# An antibody Fv against a Roseibium aggregatum methyltransferase

The surface this Fv covers on its target, a class I SAM-dependent methyltransferase from Roseibium aggregatum, is a helix and the strands and loops beside it. Every structure and binding outcome described here is computed rather than measured.

Target sequence: MITLDQVEKARRNYASLLRQFMIEGNSYHDRAPLLPHNLIRNCQLIVDRYELLKLIPKHGICAEIGTDKAAFAKKILELTDPKKLHIFELDTSRIEYENIQIAIEVGKCSVVEGDSAVNLSKFDDCFFDWVYIDGDHRYGGVKKDLEIAAQKVKQDGLIVLNDYTTWSPVGMTHCGVARAVNEFCIENNYELIFMAFQTMFYNDVVIRRVD

Starting Fv: VH: DVQLQESGPSLVKPSQTLSLTCSVTGDSVSSGDWSWIRKFPGNRLEYMGYVDLSGITYYNPSLKSRISITRDTSKNQYYLDLNSVTTEDTATYYCANVALEYWGQGTLVTVSA VL: DIVLTQSPATLSVTPGNSVSLSCRASQSVKKYFHWYQQKSHESPRLLIKFVSELLSGIPSRFSGSGSGTDFTLSINSVETEDFGMYFCQQLDKQNRTFGGGTKLEIK

Backbone model:
Amino acid sequence: MITLDQVEKARRNYASLLRQFMIEGNSYHDRAPLLPHNLIRNCQLIVDRYELLKLIPKHGICAEIGTDKAAFAKKILELTDPKKLHIFELDTSRIEYENIQIAIEVGKCSVVEGDSAVNLSKFDDCFFDWVYIDGDHRYGGVKKDLEIAAQKVKQDGLIVLNDYTTWSPVGMTHCGVARAVNEFCIENNYELIFMAFQTMFYNDVVIRRVD
Amino acid sequence: DVQLQESGPSLVKPSQTLSLTCSVTGDSVSSGDWSWIRKFPGNRLEYMGYVDLSGITYYNPSLKSRISITRDTSKNQYYLDLNSVTTEDTATYYCANVALEYWGQGTLVTVSA
Amino acid sequence: DIVLTQSPATLSVTPGNSVSLSCRASQSVKKYFHWYQQKSHESPRLLIKFVSELLSGIPSRFSGSGSGTDFTLSINSVETEDFGMYFCQQLDKQNRTFGGGTKLEIK
């Protein structure tokens, strides 16, 4: 039986090793650059991701990158009533199809198996009203998904990203999403317009092109 | 008031490509998901695949190496190409929406030397 | 892959009598299960969606029931216009599969 003392000892050992690793000049954290004021001044804080979905355009063509069991896909379908939701998932064996089966039946949802960047690249540019990114949370993976999503959303389209943070409290490891998003917004003149709170602070953010 | 109509040759030789056209009226091909289904002489139905409003296709795994479904939104048509046909591909071919609510009249295609 | 097995292959009935057509799935199937009718020289017509929901314009003598692996289409007091082929169909993830059909014919 694992005790709290064993957990605390492991935590202290982890913290000590990581500190020494960084003191030796190694890189571990994905530090996010600060956003200039003009890229955040229109950002509204939203109670949670479900209230956020009520603010996302309804009746559009949208995508979810990384769906896991499709529980959130079910909420997208219920709260945004899209013309089409394209789900991009590398491992479709985890999908609980009952969450999306009605939508597949009537042609409002489809599952596209495989690498999301490869499959998204097959769509026309400026095609999606919005895209939700919840795939690979490592910096390189998020950056890749974000760059292709920006080509595939409409000019006034929205990009939503899960896990806007530099640290995963459950995984006890760094997270690359905030770094990738902030670098992208600075480099491409995108602004944050919504931030939806989540427990454990795995918050969602919505970004759009300033102009 | 969606209407679908198949057209194409009624006879195709073995090893050739079977090519069919579905003309859609009362709706836009670019706003819907469109299917091909076939019925064999023994009354067995087989779902072949679809092309969706985004131009993305799904194919029945049994046909995946031989089938292509495409569309031309300017003509409001979508197409079936089935490669390397054999006499076992003799069937009545139907176009339909993905929910299988609206069906064409069907066209019999015979594969014979 | 889910296989749908319809029985009997042929069912002879005198008009006025009631019949039940069986469709058995190789695996448990949720409510994404449908019935089609195809009369001679016609295209298939959707009769019942989601196990038991009659489409608009379908006579009330048709009904569907079942769950799990066993599904039934019932026709109370068969009429001469009901003769033809009946197919079950289900959605398995993104694939649509049909049963082999039951021919309903006059006795």

Numbering is sequential along each chain. HC and LC mark the binder's heavy and light chains, and the template is the best design so far.

The light chain lies along the target helix, from Y97 to E105. The heavy chain sits next door, where HC D33 and D52 form salt bridges with target K84, and CDR-H2 reaches target I61, H86, F123 and F127.

Round 1. With HC D52Y + LC Y32F + LC L91M, binding is expected to fall sharply relative to the template. No reliable pose emerges, so we can reason only from the old contacts. Tyrosine cannot replace the salt bridge from HC D52 to target K84, and both LC mutations alter side chains resting on target Q101. Any of the three could be responsible.

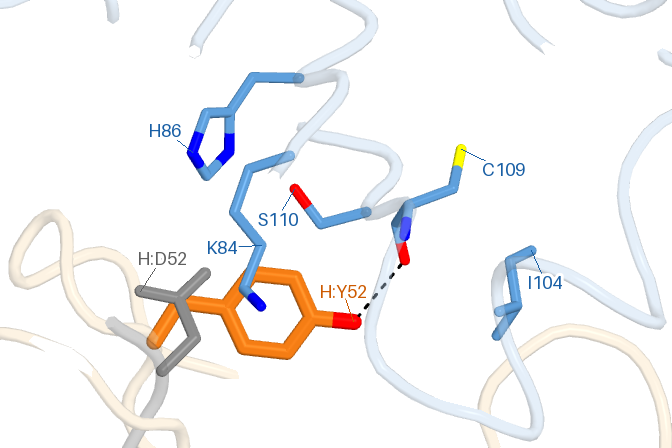
HC D52Y near target K84, H86 and S110, with the old side chain gray, the new one orange and target residues blue. These views use one predicted model apiece and draw its polar contacts as dashes; the text counts only contacts that most of the models share.

Round 2. For HC L53F + LC K30Q + LC Q94V, the predicted effect is strongly unfavorable. The Fv has no convincing placement. HC L53 fits against target I61 and K84, where a ring may be too bulky. LC Q94 lies against target I104 and V111 and hydrogen-bonds to the V111 backbone, which a valine side chain cannot do. LC K30 has no lasting contact to lose.

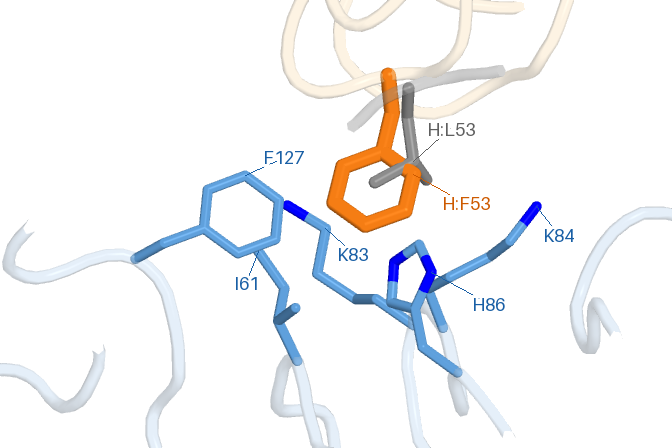
HC L53F beside target I61, K83, K84 and F127.

Round 3. Here we examine LC K30S + LC L55M + LC K93G, and predicted binding is greatly diminished. The pose becomes uncertain. Of the three, only LC K93 consistently engages the target, leaning on Y97 and making a backbone hydrogen bond to Q101. Glycine removes that packing and may loosen CDR-L3, making it the likeliest cause.

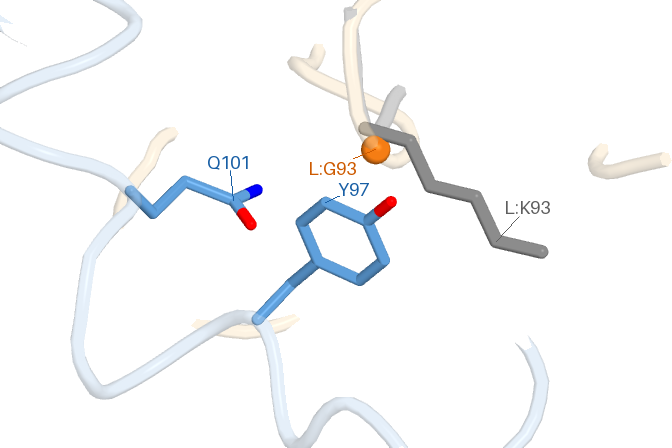
LC K93G with target Y97 and Q101.

Round 4. The Fv with HC V98D + LC L91N + LC K93F is a far weaker predicted binder than the template. Its position is unresolved. HC V98 grazes target E105, V106 and G107, so aspartate may bring like charges together. Asparagine gives up the hydrophobic surface that LC L91 presents to target Q101, I104 and E105, while phenylalanine stiffens the side chain facing target Y97.

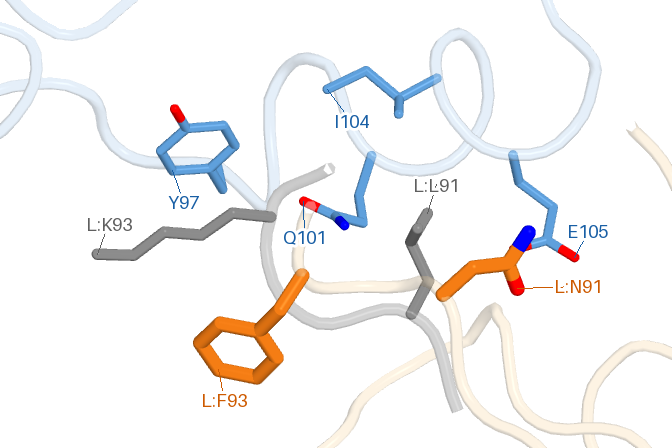
LC K93F and LC L91N, overlaid on the earlier pose, with target Y97, Q101, I104 and E105.

Round 5. The HC D33G + HC V98Y + LC K31W variant is predicted to bind much less avidly than the template. It settles into no dependable pose. Glycine deletes the HC D33 salt bridge to target K84. The other mutations put large rings at positions that only skim the target helix, and light contact need not mean spare room.

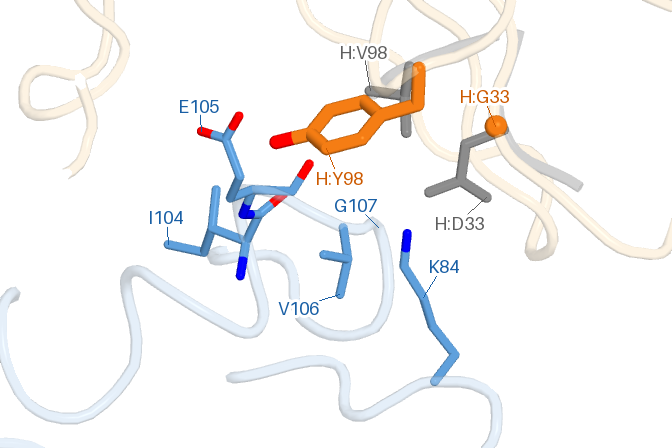
HC V98Y and HC D33G, overlaid on the earlier pose, with target K84, E105, V106 and G107.

Round 6. Once HC D52L + HC A99L + LC F50L are introduced, binding is expected to drop steeply. The docking is unreliable. Leucine roughly matches HC D52 in size but offers target K84 no charge. LC F50 also loses the ring that covers target I102 and E105, and HC A99 grows close to E105, so charge is only one candidate explanation.

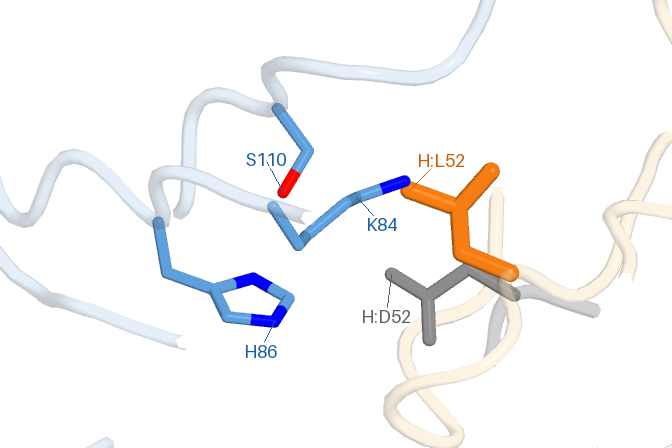
HC D52L, overlaid on the earlier pose, with target K84, H86 and S110.

Round 7. The computed verdict on HC D52S + LC L91K is heavily unfavorable. No trustworthy complex forms in the model. Serine is polar but cannot make a salt bridge with target K84. Lysine at LC 91 could in principle pair with target E105, but it may also bury a charge against I104.

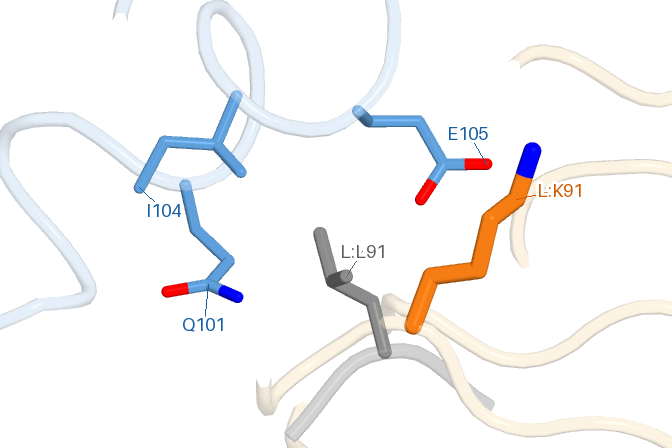
LC L91K, overlaid on the earlier pose, with target Q101, I104 and E105.

Round 8. Next comes HC L53I + LC L91H, which lowers predicted binding. LC H91 gains a hydrogen bond to target E105 and a backbone one to Q101, but stops packing against Q101 and I104. HC I53 keeps target K84 and lets go of I61. Elsewhere, LC Y32 loses target I102, and LC Q94 loses its packing on I104 and V111. The new hydrogen bonds apparently do not pay for the lost hydrophobic contact.

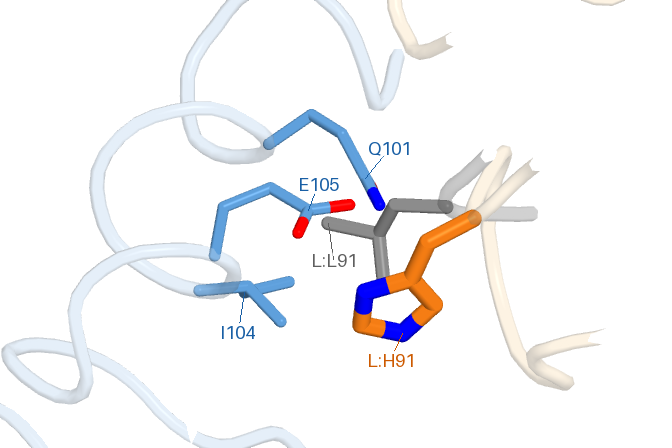
LC L91H with target Q101, I104 and E105.

Round 9. The Fv carrying HC L53P + HC S54K + HC I56V is a much weaker candidate than the template in the prediction. Its pose is ill defined. All three positions touch the target from CDR-H2. Proline constrains the backbone, valine shortens the reach toward target F123, and lysine puts a long, charged chain where HC S54 nestles against target H86, F123 and F127.

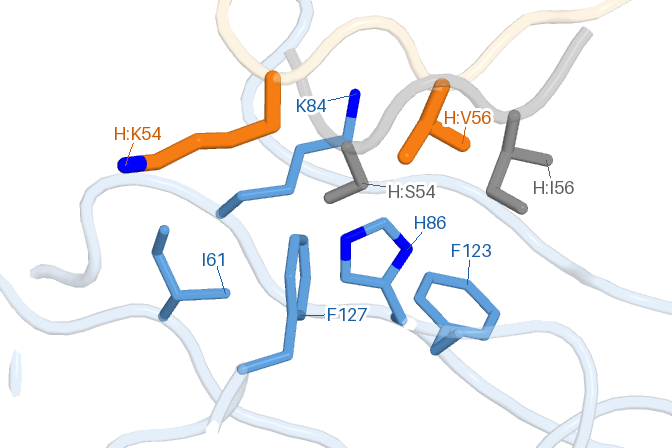
HC S54K and HC I56V with target H86, F123 and F127.

Round 10. The HC D33L + LC R96Y variant is expected to bind far more weakly than the template. The model cannot place it with confidence. Two polar anchors are replaced together: HC D33, paired with target K84, and LC R96, which hydrogen-bonds to the backbone of target I104 and E105. Arginine suits the exposed carbonyls near a helix end, and tyrosine probably cannot serve both.

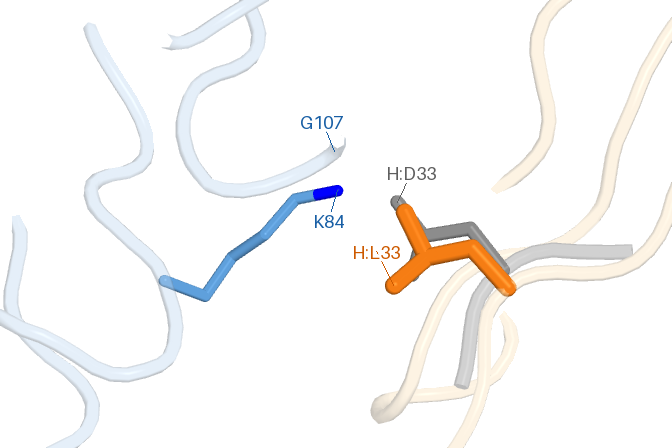
HC D33L, overlaid on the earlier pose, with target K84 and G107.

Round 11. With HC D52E + HC A99P + LC L91F, binding is expected to increase relative to the template. The longer HC E52 stays against target K84, though without a clear salt bridge, and now hydrogen-bonds to H86 and S110. HC P99 picks up target V106, and LC F91 covers Q101, I104 and E105 as leucine did, with a larger hydrophobic face. These gains seem to outweigh HC S54 losing target H86 and HC L53 losing I61. No single mutation can be credited, and all three enter the template.

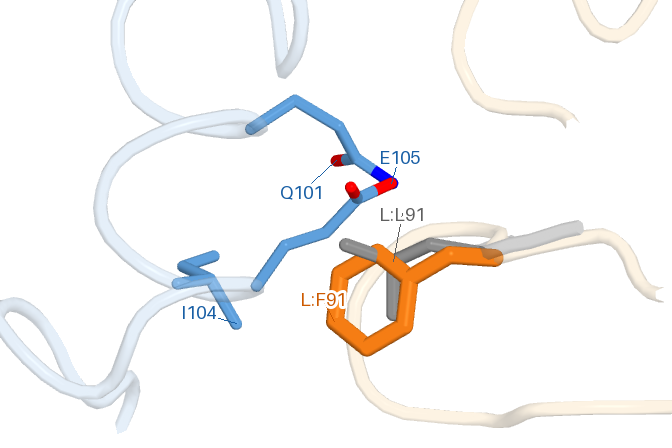
LC L91F with target Q101, I104 and E105.

Round 12. On the new template, HC S54I + LC D92W is predicted to be strongly unfavorable. The pose is no longer credible. Isoleucine looks a reasonable partner for target F123 and F127, but its branched side chain may not fit where serine does. Tryptophan also adds considerable bulk at LC 92, which only brushes target Q101.

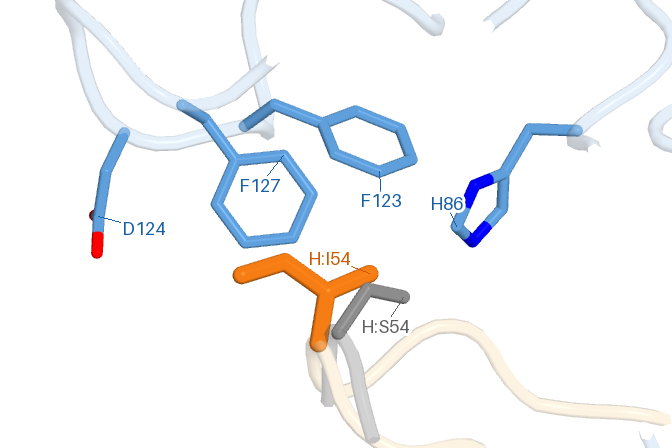
HC S54I with target H86, F123 and F127.

Round 13. Here the pair is LC K30V + LC Q94G, and modelled binding is diminished. Neither new residue holds a contact. LC K30 only grazes target E98, whereas LC Q94 gives up its packing on target I104 and V111 and its hydrogen bond to the V111 backbone, probably the greater cost. LC F50 also slips off target E105.

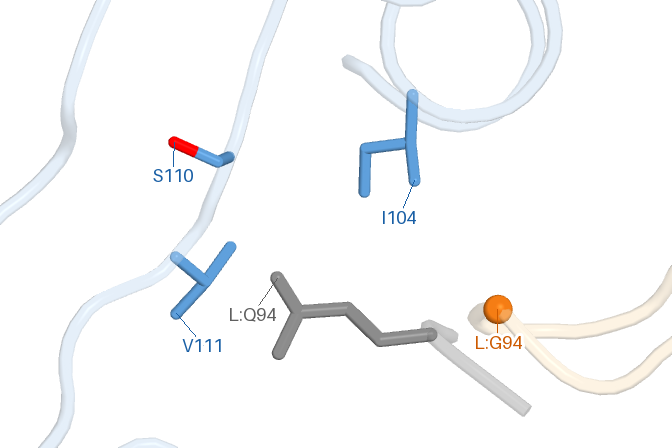
LC Q94G with target I104, S110 and V111.

Round 14. The Fv with HC E52Y + HC S54V is a far poorer predicted binder than the template. It finds no settled orientation. Tyrosine removes the carboxylate that bonds to target H86 and S110, and valine places a branched side chain against F123 and F127. Lost polar contacts and crowding are both plausible.

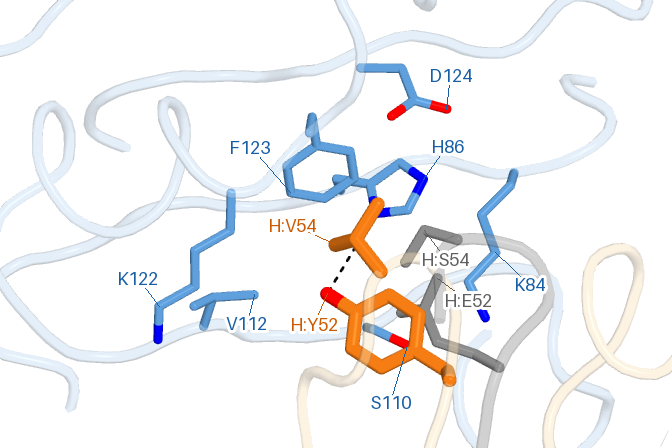
HC E52Y and HC S54V with target K84, H86, S110 and F123.

Round 15. The HC S54G + LC D92Y variant is predicted to bind more avidly than the template. HC G54 only skims target H86, F123 and F127, but HC L53 regains I61, and HC E52 trades packing on K84 for packing on S110. Removing the side chain may let CDR-H2 seat better. Meanwhile, LC Y92 adds a contact with target Y97, ring to ring. Their contributions cannot be separated, and both mutations are kept.

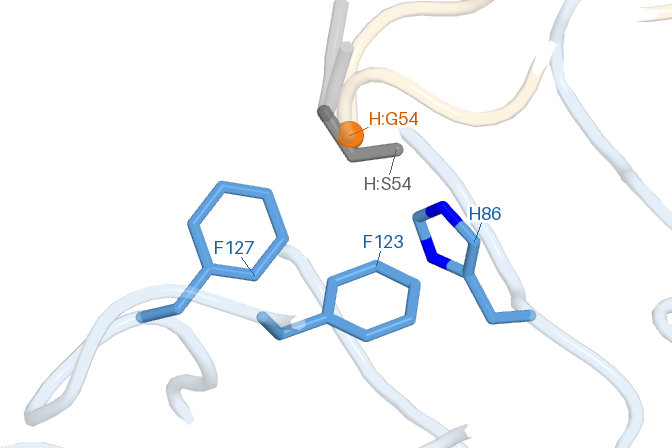
HC S54G with target H86, F123 and F127.

The best design overall therefore carries HC D52E + HC S54G + HC A99P + LC L91F + LC D92Y, and is predicted to bind far better than the starting Fv.

Final Fv: VH: DVQLQESGPSLVKPSQTLSLTCSVTGDSVSSGDWSWIRKFPGNRLEYMGYVELGGITYYNPSLKSRISITRDTSKNQYYLDLNSVTTEDTATYYCANVPLEYWGQGTLVTVSA VL: DIVLTQSPATLSVTPGNSVSLSCRASQSVKKYFHWYQQKSHESPRLLIKFVSELLSGIPSRFSGSGSGTDFTLSINSVETEDFGMYFCQQFYKQNRTFGGGTKLEIK

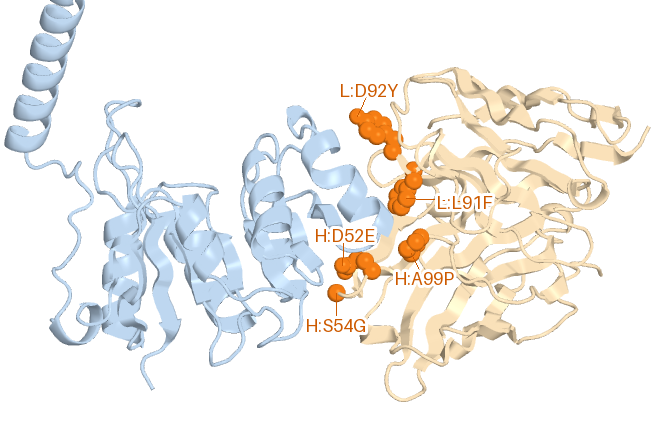
The final complex, with the target pale blue, the binder pale orange and side chains that differ from the start as orange spheres.

What do the predictions favor on this target? Since every round combines mutations, the preferences are inferences. Around target K84 they favor acids: in the confidently modelled final complex, HC D33 and E52 both form salt bridges with it, and E52 also bonds to H86 and S110. Nearby, they favor leucine at HC 53 against target I61 and F127, isoleucine at HC 56 against F123, and minimal bulk at HC 54.

Along the target helix, they favor aromatic and hydrophobic cover: LC Y92 and the stem of LC K93 on Y97, LC Y32 on Q101, LC F50 on I102, LC F91 on I104 and HC P99 on V106. Polar partners complete the site, with LC K30 pairing with target E98, LC H34 bonding to E105, and LC Q94 and HC Y58 bonding to the V111 backbone.

The predictions argue against neutralizing HC 33 or 52, enlarging HC 54, putting polar residues at LC 91, or stripping the side chains from LC 93 and 94.